# Designing a minibinder against a Bilophila diguanylate cyclase

One lysine stands out on this target, a diguanylate cyclase from Bilophila. In the starting model, a 64-residue minibinder surrounds it with both acidic and hydrophobic side chains.

Target sequence: MAECKQAVLVEKETAHRDCLTGCYDRMTIQHLVDLCFLKSDVRQSHAMFVIDVDNFKRVNDTWGREFGDIVLNDVAAVLRRIFRRSDYIGRIGDDELLVLLRDVEPERLSEKKAQEFYTALGTLFSARGDERYKPTCSVGIARYPMDGTLFETVFQSADAALHEAKRLGLNRVAFAPGCEGRKR

Starting binder: MSPEELQIIKEIVRRVNPDLVDEVDEDSEIAMEFRPSDSSDKGGYSLIVYVFLPDGDWFTIYFR

Structure prediction before any mutation:
């Protein structure tokens, strides 16, 4: 008996987006990243950015939830301007965003993108014309495949780097330990 | 996706759900997931092919 697999069902699935920011929601961004890693080989390199708005609860408590929503939208807009159409941007928590920077070559591209992010964010908040509007972000960066080959493993590495950035004083980027030779 | 992969995917989609065939193009990407045969799985599918559309939507093609 010949074993011949036959397609029996084709379903179209719509990417779900966070209604506030327009970024992919958590389930969708995780799915897209999982599939990117599944199709990649270990010669391809990607970088995961996990981004938190610093002191977001204080921002909301001081200036209200609607201002916090403006801050999240501003951060999302900066990300859409800096990252390529082929990159993935999602909101994974109340004050937490995730970016997958696909095909990281040359290796310093992650550092360049992080620098562009901080520059653009500072410019945007200054342009609002109110010095009280100075929220900052902390960023943790990890890499496929050096920090893992699964979403969860790479995410845990980026999240640990993010916590290190916060411990060191917020408003900065930190890289996962798998990238030690490139980080000072 | 390669022209050969695109032709294969379009033939499969045309056979199973022809209304979707025109949504697949050369900018689409594919990935495959092999599953162990498992009677506890509702579908019992042994192969799943994901077809990513440039706008973030995707197809899921189930093989039995």
């Amino acid at each position: 008996m010949a074993e011949c697999k036959q397609a029996v069902l084709v379903e179209k699935e719509t990417a779900h987006r966070d209604c506030l920011t327009g970024c992919y929601d958590r389930m969708t961004i995780q799915h897209l990243v999982d599939l990117c890693f599944l199709k990649s080989d270990v010669r391809q390199s990607h970088a995961m950015f996990v981004i938190d708005v610093d002191n977001f609860k204080r921002v909301n408590d001081t200036w209200g939830r609607e201002f916090g929503d403006i801050v999240l939208n501003d951060v999302a807009a900066v990300l859409r301007r800096i990252f390529r159409r082929s990159d993935y941007i999602g909101r994974i928590g109340d004050d937490e965003l995730l970016v997958l920077l696909r095909d990281v070559e040359p290796e310093r591209l992650s550092e360049k993108k992080a620098q562009e992010f901080y520059t653009a964010l500072g410019t945007l908040f200054s342009a609002r014309g109110d010095e009280r509007y100075k929220p900052t972000c902390s960023v943790g960066i990890a890499r496929y495949p050096m920090d893992g080959t699964l979403f969860e493993t790479v995410f845990q590495s980026a999240d640990a780097a993010l916590h290190e950035a916060k411990r060191l004083g917020l408003n900065r980027v930190a890289f996962a330990p798998g990238c030690e030779g490139r980080k000072r | 996706m390669s022209p050969e992969e695109l032709q294969i995917i379009k033939e499969i989609v045309r056979r199973v759900n022809p209304d979707l065939v025109d949504e697949v193009d050369e900018d689409s990407e594919i990935a495959m997931e092999f599953r162990p045969s498992d009677s506890s799985d509702k579908g019992g599918y042994s192969l799943i092919v994901y077809v990513f559309l440039p706008d973030g939507d995707w197809f899921t093609i189930y093989f039995r």

That residue, Lys12, belongs to a target strand running from Gln6 to Glu13, which pairs with the binder's third strand. The binder's helices cover target Val10, while its first two strands meet a target helix bearing Leu35, Leu38 and Lys39.

All structures and binding changes here are computed predictions, not measurements. Each trial mutates the reference, meaning the best design so far, and mutations always refer to binder residues.

## The paired strands and their neighbours

Trial 1. What does Gly56→Phe/Trp58→His/Ile61→Leu do to the third strand?

Result: Predicted binding weakens sharply, and the starting design stays. Binder Trp58 had hydrogen-bonded to target Glu13 and His31, Ile61 rested on target Val10, and Gly56 grazed target Tyr24. Shrinking the tryptophan may cost packing, but the variant cannot be placed reliably.

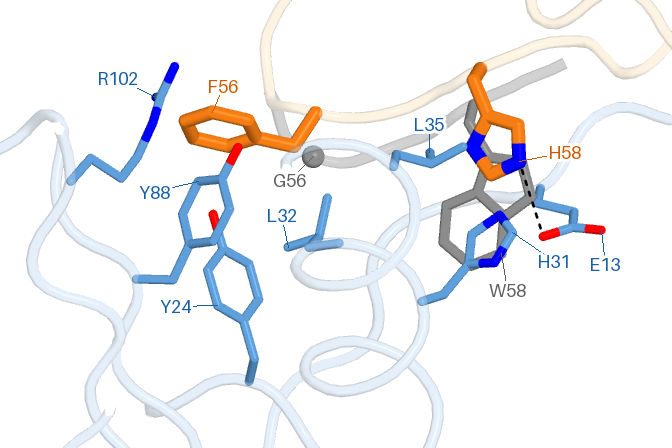
Trp58→His and Gly56→Phe near target Glu13, Tyr24 and His31, with old side chains gray, new ones orange and target residues blue. Here and below, any dashes link polar atoms that lie close in one sampled model; the description keeps to bonds found in a majority of the models.

Trial 2. How does Gly56→Asn/Phe59→Ile fare on the same strand?

Result: It is predicted to strengthen binding and becomes the reference. Asn56 hydrogen-bonds to target Tyr24 and lies against Leu32, both barely reached by glycine. Ile59 keeps target Lys12 but gives up Val10, which binder Val13 now touches. The new hydrogen bond plausibly helps, though neither mutation is tested alone.

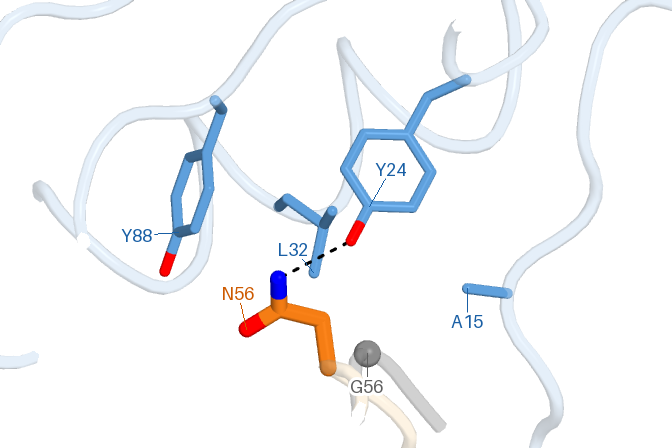
Gly56→Asn beside target Tyr24 and Leu32.

Trial 3. What if Arg15→Tyr/Leu20→Gln/Asn56→Leu alters both helices and the third strand?

Result: Modelled binding is much weaker, so the reference stands. No dependable pose emerges. Leucine cannot reproduce Asn56's hydrogen bond to target Tyr24, and glutamine brings polarity where Leu20 covered target Val10, Glu11 and Lys12. Either could matter; Arg15 only brushed target Ala7.

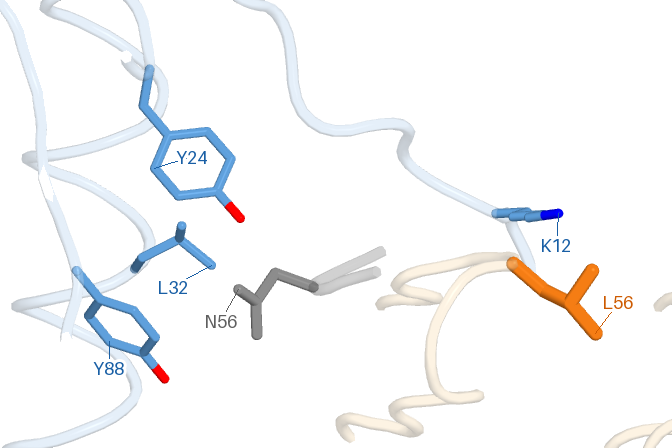
Asn56→Leu, overlaid on the earlier pose, near target Tyr24 and Leu32.

Trial 4. What comes of Leu20→His/Tyr50→Arg, in the second helix and second strand?

Result: The pair is predicted to weaken binding greatly and is dropped. Leu20 had covered the target strand, and Tyr50 leaned on target Leu35 and Leu38. More polar replacements probably suit these surfaces poorly, although the variant's position is uncertain.

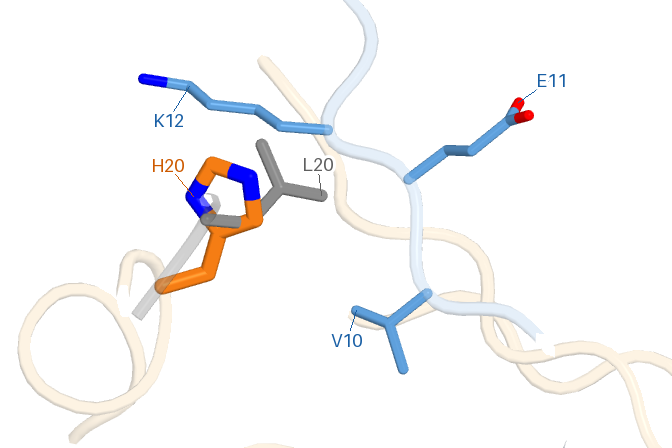
Leu20→His beside target Val10, Glu11 and Lys12.

Trial 5. How do the first and third strands respond to Glu33→Asp/Asp57→Ala?

Result: Predicted binding falls steeply, and neither mutation is kept. Asp33 still meets target Leu38. Ala57 retains contact with target Thr14 but loses aspartate's salt bridge to Lys12 and hydrogen bond to the Ala15 backbone, making the missing carboxylate the likelier cause.

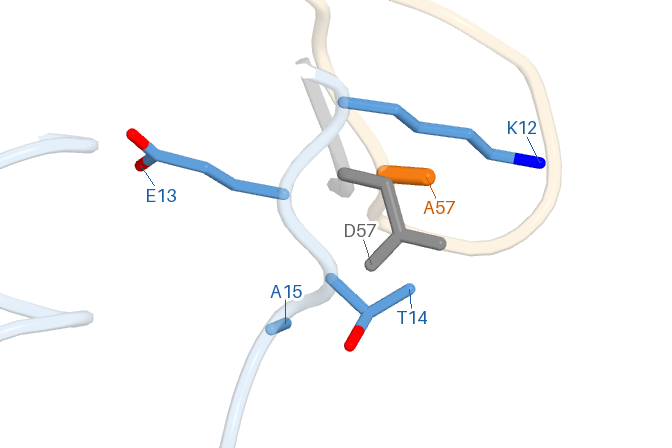
Asp57→Ala beside target Lys12, Thr14 and Ala15.

Trial 6. Where does Ile12→Ala/Glu29→Val/Asn56→Ser lead?

Result: Binding is expected to weaken, leaving the reference unchanged. On the first strand, Val29 touches target Lys39 but cannot form glutamate's salt bridge. Ser56 preserves the hydrogen bond to target Tyr24 while losing Leu32. Both losses may contribute; Ala12, in the first helix, remains peripheral.

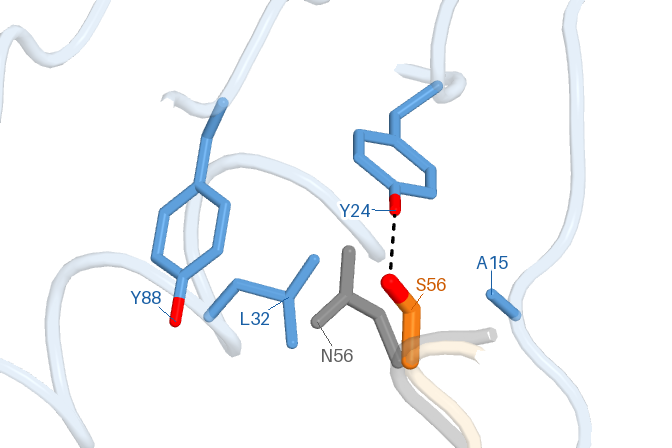
Asn56→Ser near target Tyr24 and Leu32.

## Around target Lys12 and the target helix

Trial 7. What happens with Ile8→Glu/Val13→Ile/Glu23→Leu in the binder's helices?

Result: These mutations are predicted to strengthen binding, and all carry forward. Leu23 stays against target Lys12 without glutamate's salt bridge. Lysine's long hydrocarbon stem may welcome leucine while binder Asp57 pairs with its charge. Ile13 maintains contact with target Val10, and position 8 stays off the interface. Their separate contributions are unknown.

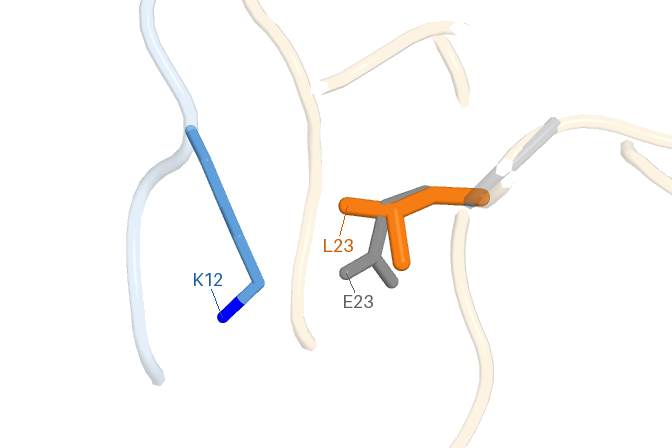
Glu23→Leu beside target Lys12.

Trial 8. What is the effect of Asp19→Glu/Met32→Ile/Arg35→Ile/Phe52→Leu?

Result: Computed binding strengthens, making this the reference. On the second strand, Phe52 had pressed against target Leu35 and Lys39, whereas Leu52 only skims the target. Binder Glu29 regains a salt bridge to target Arg102, lost in trial 2, and binder Tyr50 reaches target His31, though some packing disappears elsewhere. Perhaps the smaller residue lets the sheet settle differently. The other mutated positions make little or no contact.

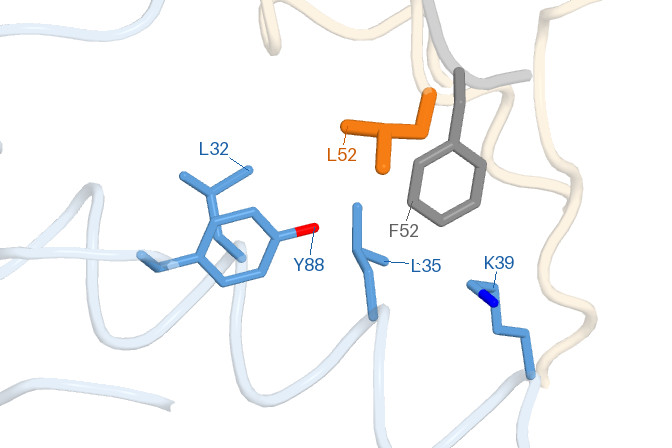
Phe52→Leu near target Leu32, Leu35, Lys39 and Tyr88.

## Across the binder's sheet

Trial 9. How does Arg15→Lys/Ala31→Asp/Tyr45→Phe/Phe63→Met compare?

Result: It is predicted to weaken binding severely and is discarded. Ala31, on the first strand, had nestled against target Leu38 and Lys39, Tyr45 against target Val8, and Phe63 against target Lys5 through Ala7. Burying a charge at position 31 could be costly, but no trustworthy pose confirms this.

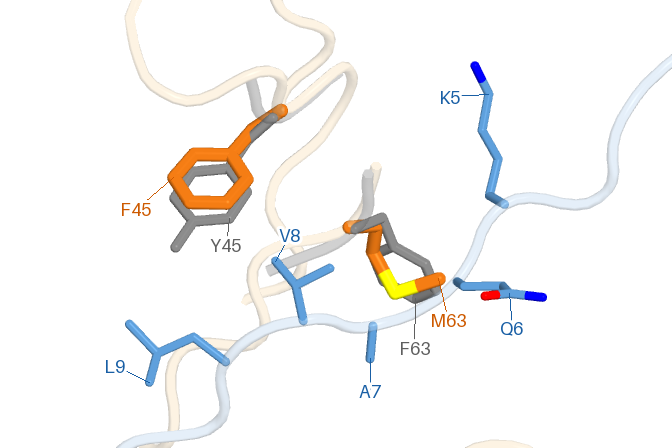
Phe63→Met and Tyr45→Phe along target Lys5 through Leu9.

Trial 10. What do the bulkier side chains of Glu33→Trp/Thr60→His bring?

Result: Far weaker predicted binding leaves the reference in place. Trp33 makes fuller contact with target Leu38, while His60 keeps the backbone pairing with target Glu11 and adds contact with Glu13. These contacts do not explain the loss.

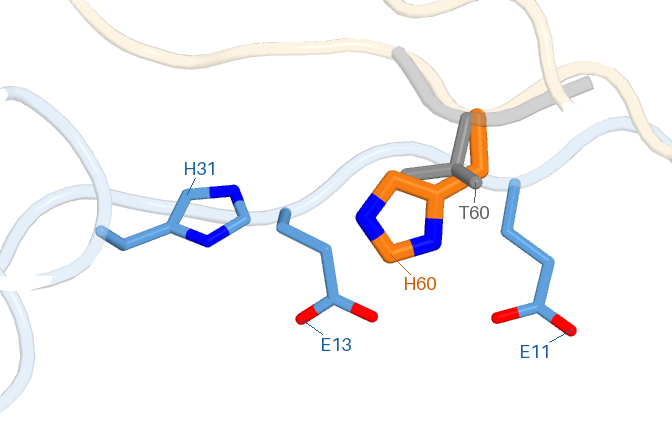
Thr60→His near target Glu11, Glu13 and His31.

Trial 11. What follows from the charged residues in Leu20→Glu/Glu29→Asp/Ala31→Lys?

Result: Binding is predicted to weaken markedly, so none is retained. Glu20 touches target Lys12 but loses Val10 and Glu11. The shorter Asp29 bridges to target Lys39 but no longer Arg102, and Lys31 keeps alanine's partners. New hydrogen bonds to target Glu13 apparently fail to compensate.

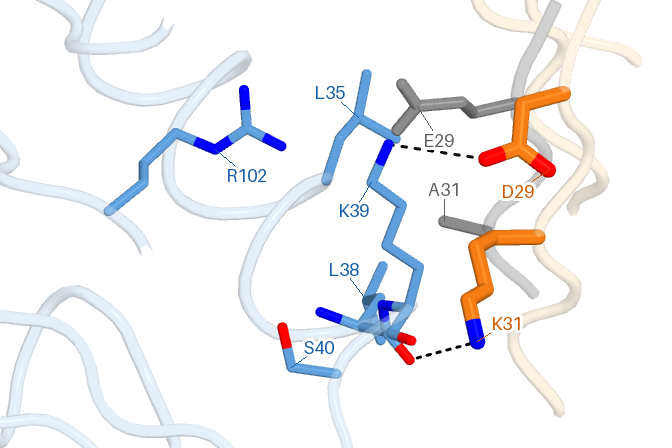
Ala31→Lys and Glu29→Asp near target Leu38, Lys39 and Arg102.

Trial 12. What about Ala31→Arg/Asp55→Phe/Trp58→Tyr?

Result: Modelled binding drops heavily, and the reference holds. The variant has no convincing placement. Arginine may crowd target Leu38 and Lys39, and tyrosine may not match tryptophan's fit against target Glu13 and His31. Asp55, in a loop, had scarcely reached target Tyr24.

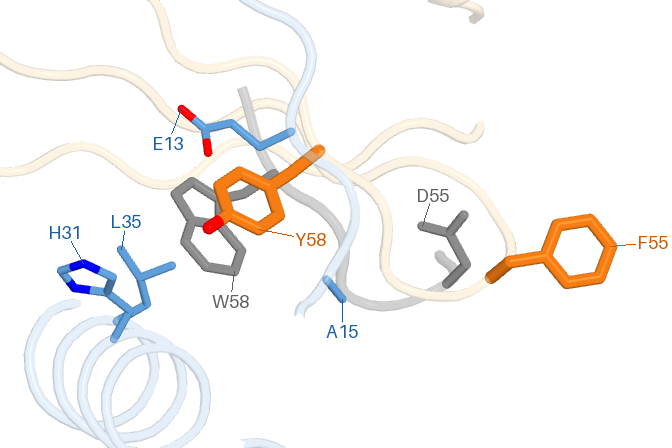
Trp58→Tyr and Asp55→Phe near target Glu13, Ala15 and His31.

Trial 13. How does the third strand take Asp57→Met/Thr60→Gln?

Result: The pair is set aside, with binding predicted to weaken greatly. Its pose is unresolved, but methionine cannot supply Asp57's salt bridge to target Lys12, echoing trial 5. Thr60 had bonded to target Glu11 through its backbone, which glutamine could in principle also do.

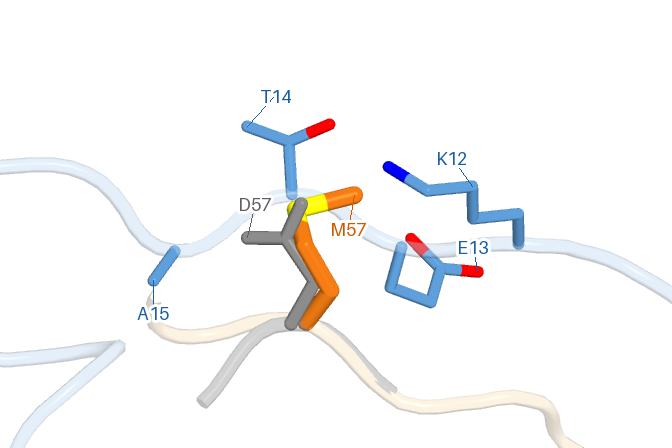
Asp57→Met, overlaid on the earlier pose, beside target Lys12 through Ala15.

Trial 14. What does Arg15→Lys/Ser46→Asp/Tyr50→Lys/Arg64→Phe change?

Result: Expected binding is far weaker, and the reference remains. Tyr50 had spanned target His31, Leu35 and Leu38, while Arg64 paired with target Gln6 and touched Val8. Arg15 and Ser46 were marginal. Trading the tyrosine ring for a charge may hurt, as in trial 4, but the new contacts are uncertain.

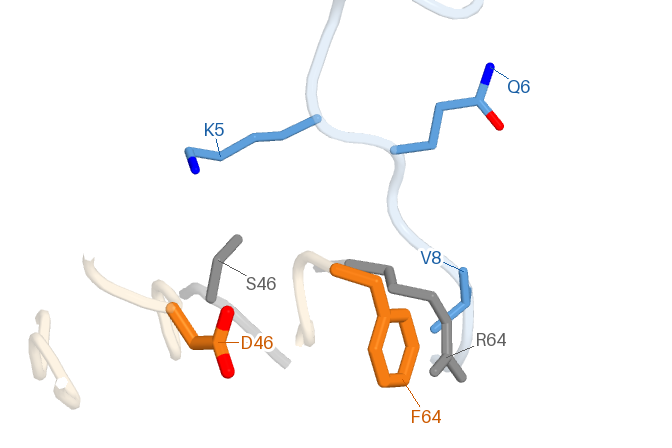
Arg64→Phe and Ser46→Asp, overlaid on the earlier pose, near target Lys5, Gln6 and Val8.

## The first strand and its surroundings

Trial 15. What happens with Ile30→Val/Asp38→Gly?

Result: Predicted binding is essentially unchanged, and the reference is kept. Either residue at position 30 just grazes target Lys39, and binder loop position 38 makes no lasting contact, which probably explains the tolerance.

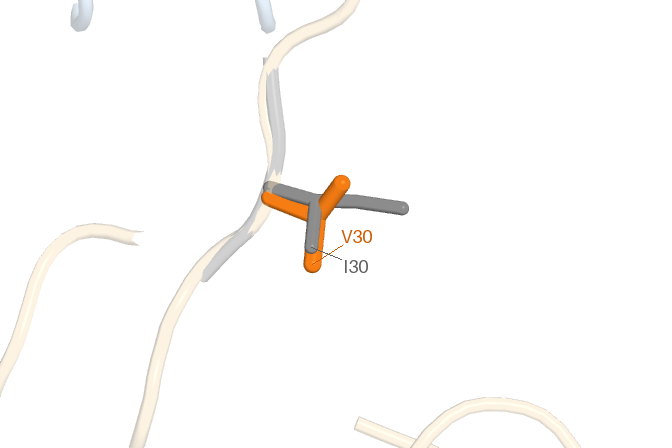
Ile30→Val, with no target residue close enough to draw.

Trial 16. How does Ala31→Leu/Glu33→Asp/Leu53→Asp fare?

Result: It is predicted to weaken binding sharply and is not adopted. Glu33 had lightly touched target Leu38, and Leu53 target Lys12. No reliable pose emerges, but leucine may overfill alanine's space. Every larger residue tried at position 31 accompanies a large loss, though always alongside other mutations.

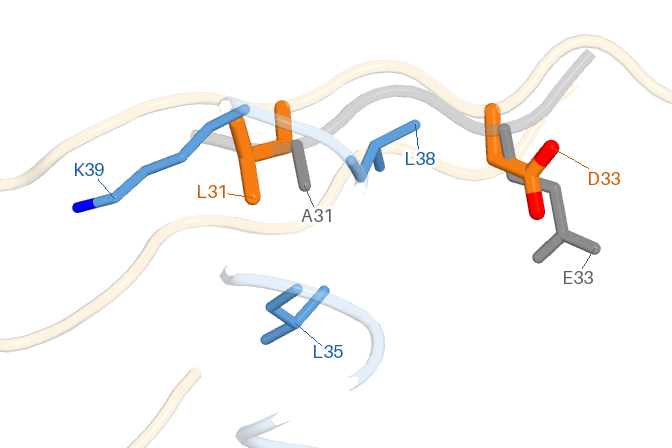
Ala31→Leu and Glu33→Asp near target Leu35, Leu38 and Lys39.

## What this target wants

The best design comes from trial 8 and includes the mutations of trials 2 and 7. It is predicted to bind far more strongly than the start.

Final binder: MSPEELQEIKEIIRRVNPELVDLVDEDSEIAIEFIPSDSSDKGGYSLIVYVLLPDNDWITIYFR

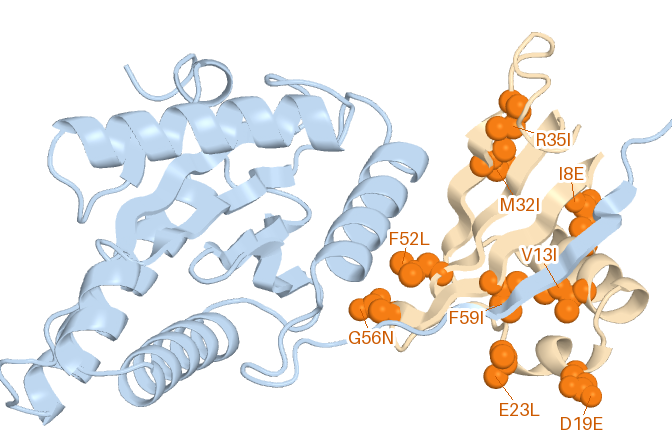
The final complex, with the target pale blue, the binder pale orange and side chains that differ from the start as orange spheres.

The predictions favor a binder strand that pairs with the target through the backbones of positions 58, 60, 62 and 64. At one end, they favor Asn56 for hydrogen bonding to target Tyr24, acidic Asp57 for target Lys12, and the broad ring of Trp58 against target Glu13 and His31.

Hydrophobic residues at binder positions 13, 20 and 23 appear to suit target Val10 and Lys12. Facing the target helix, the favored combination is small Ala31, aromatic Tyr50, leucine at 52, and Glu29, long enough to reach both target Lys39 and Arg102.

The predictions discourage polar residues at binder position 20, larger ones at 31, positive charge at 50 and removal of the acid at 57. Because every trial combines mutations, each of these preferences remains an inference.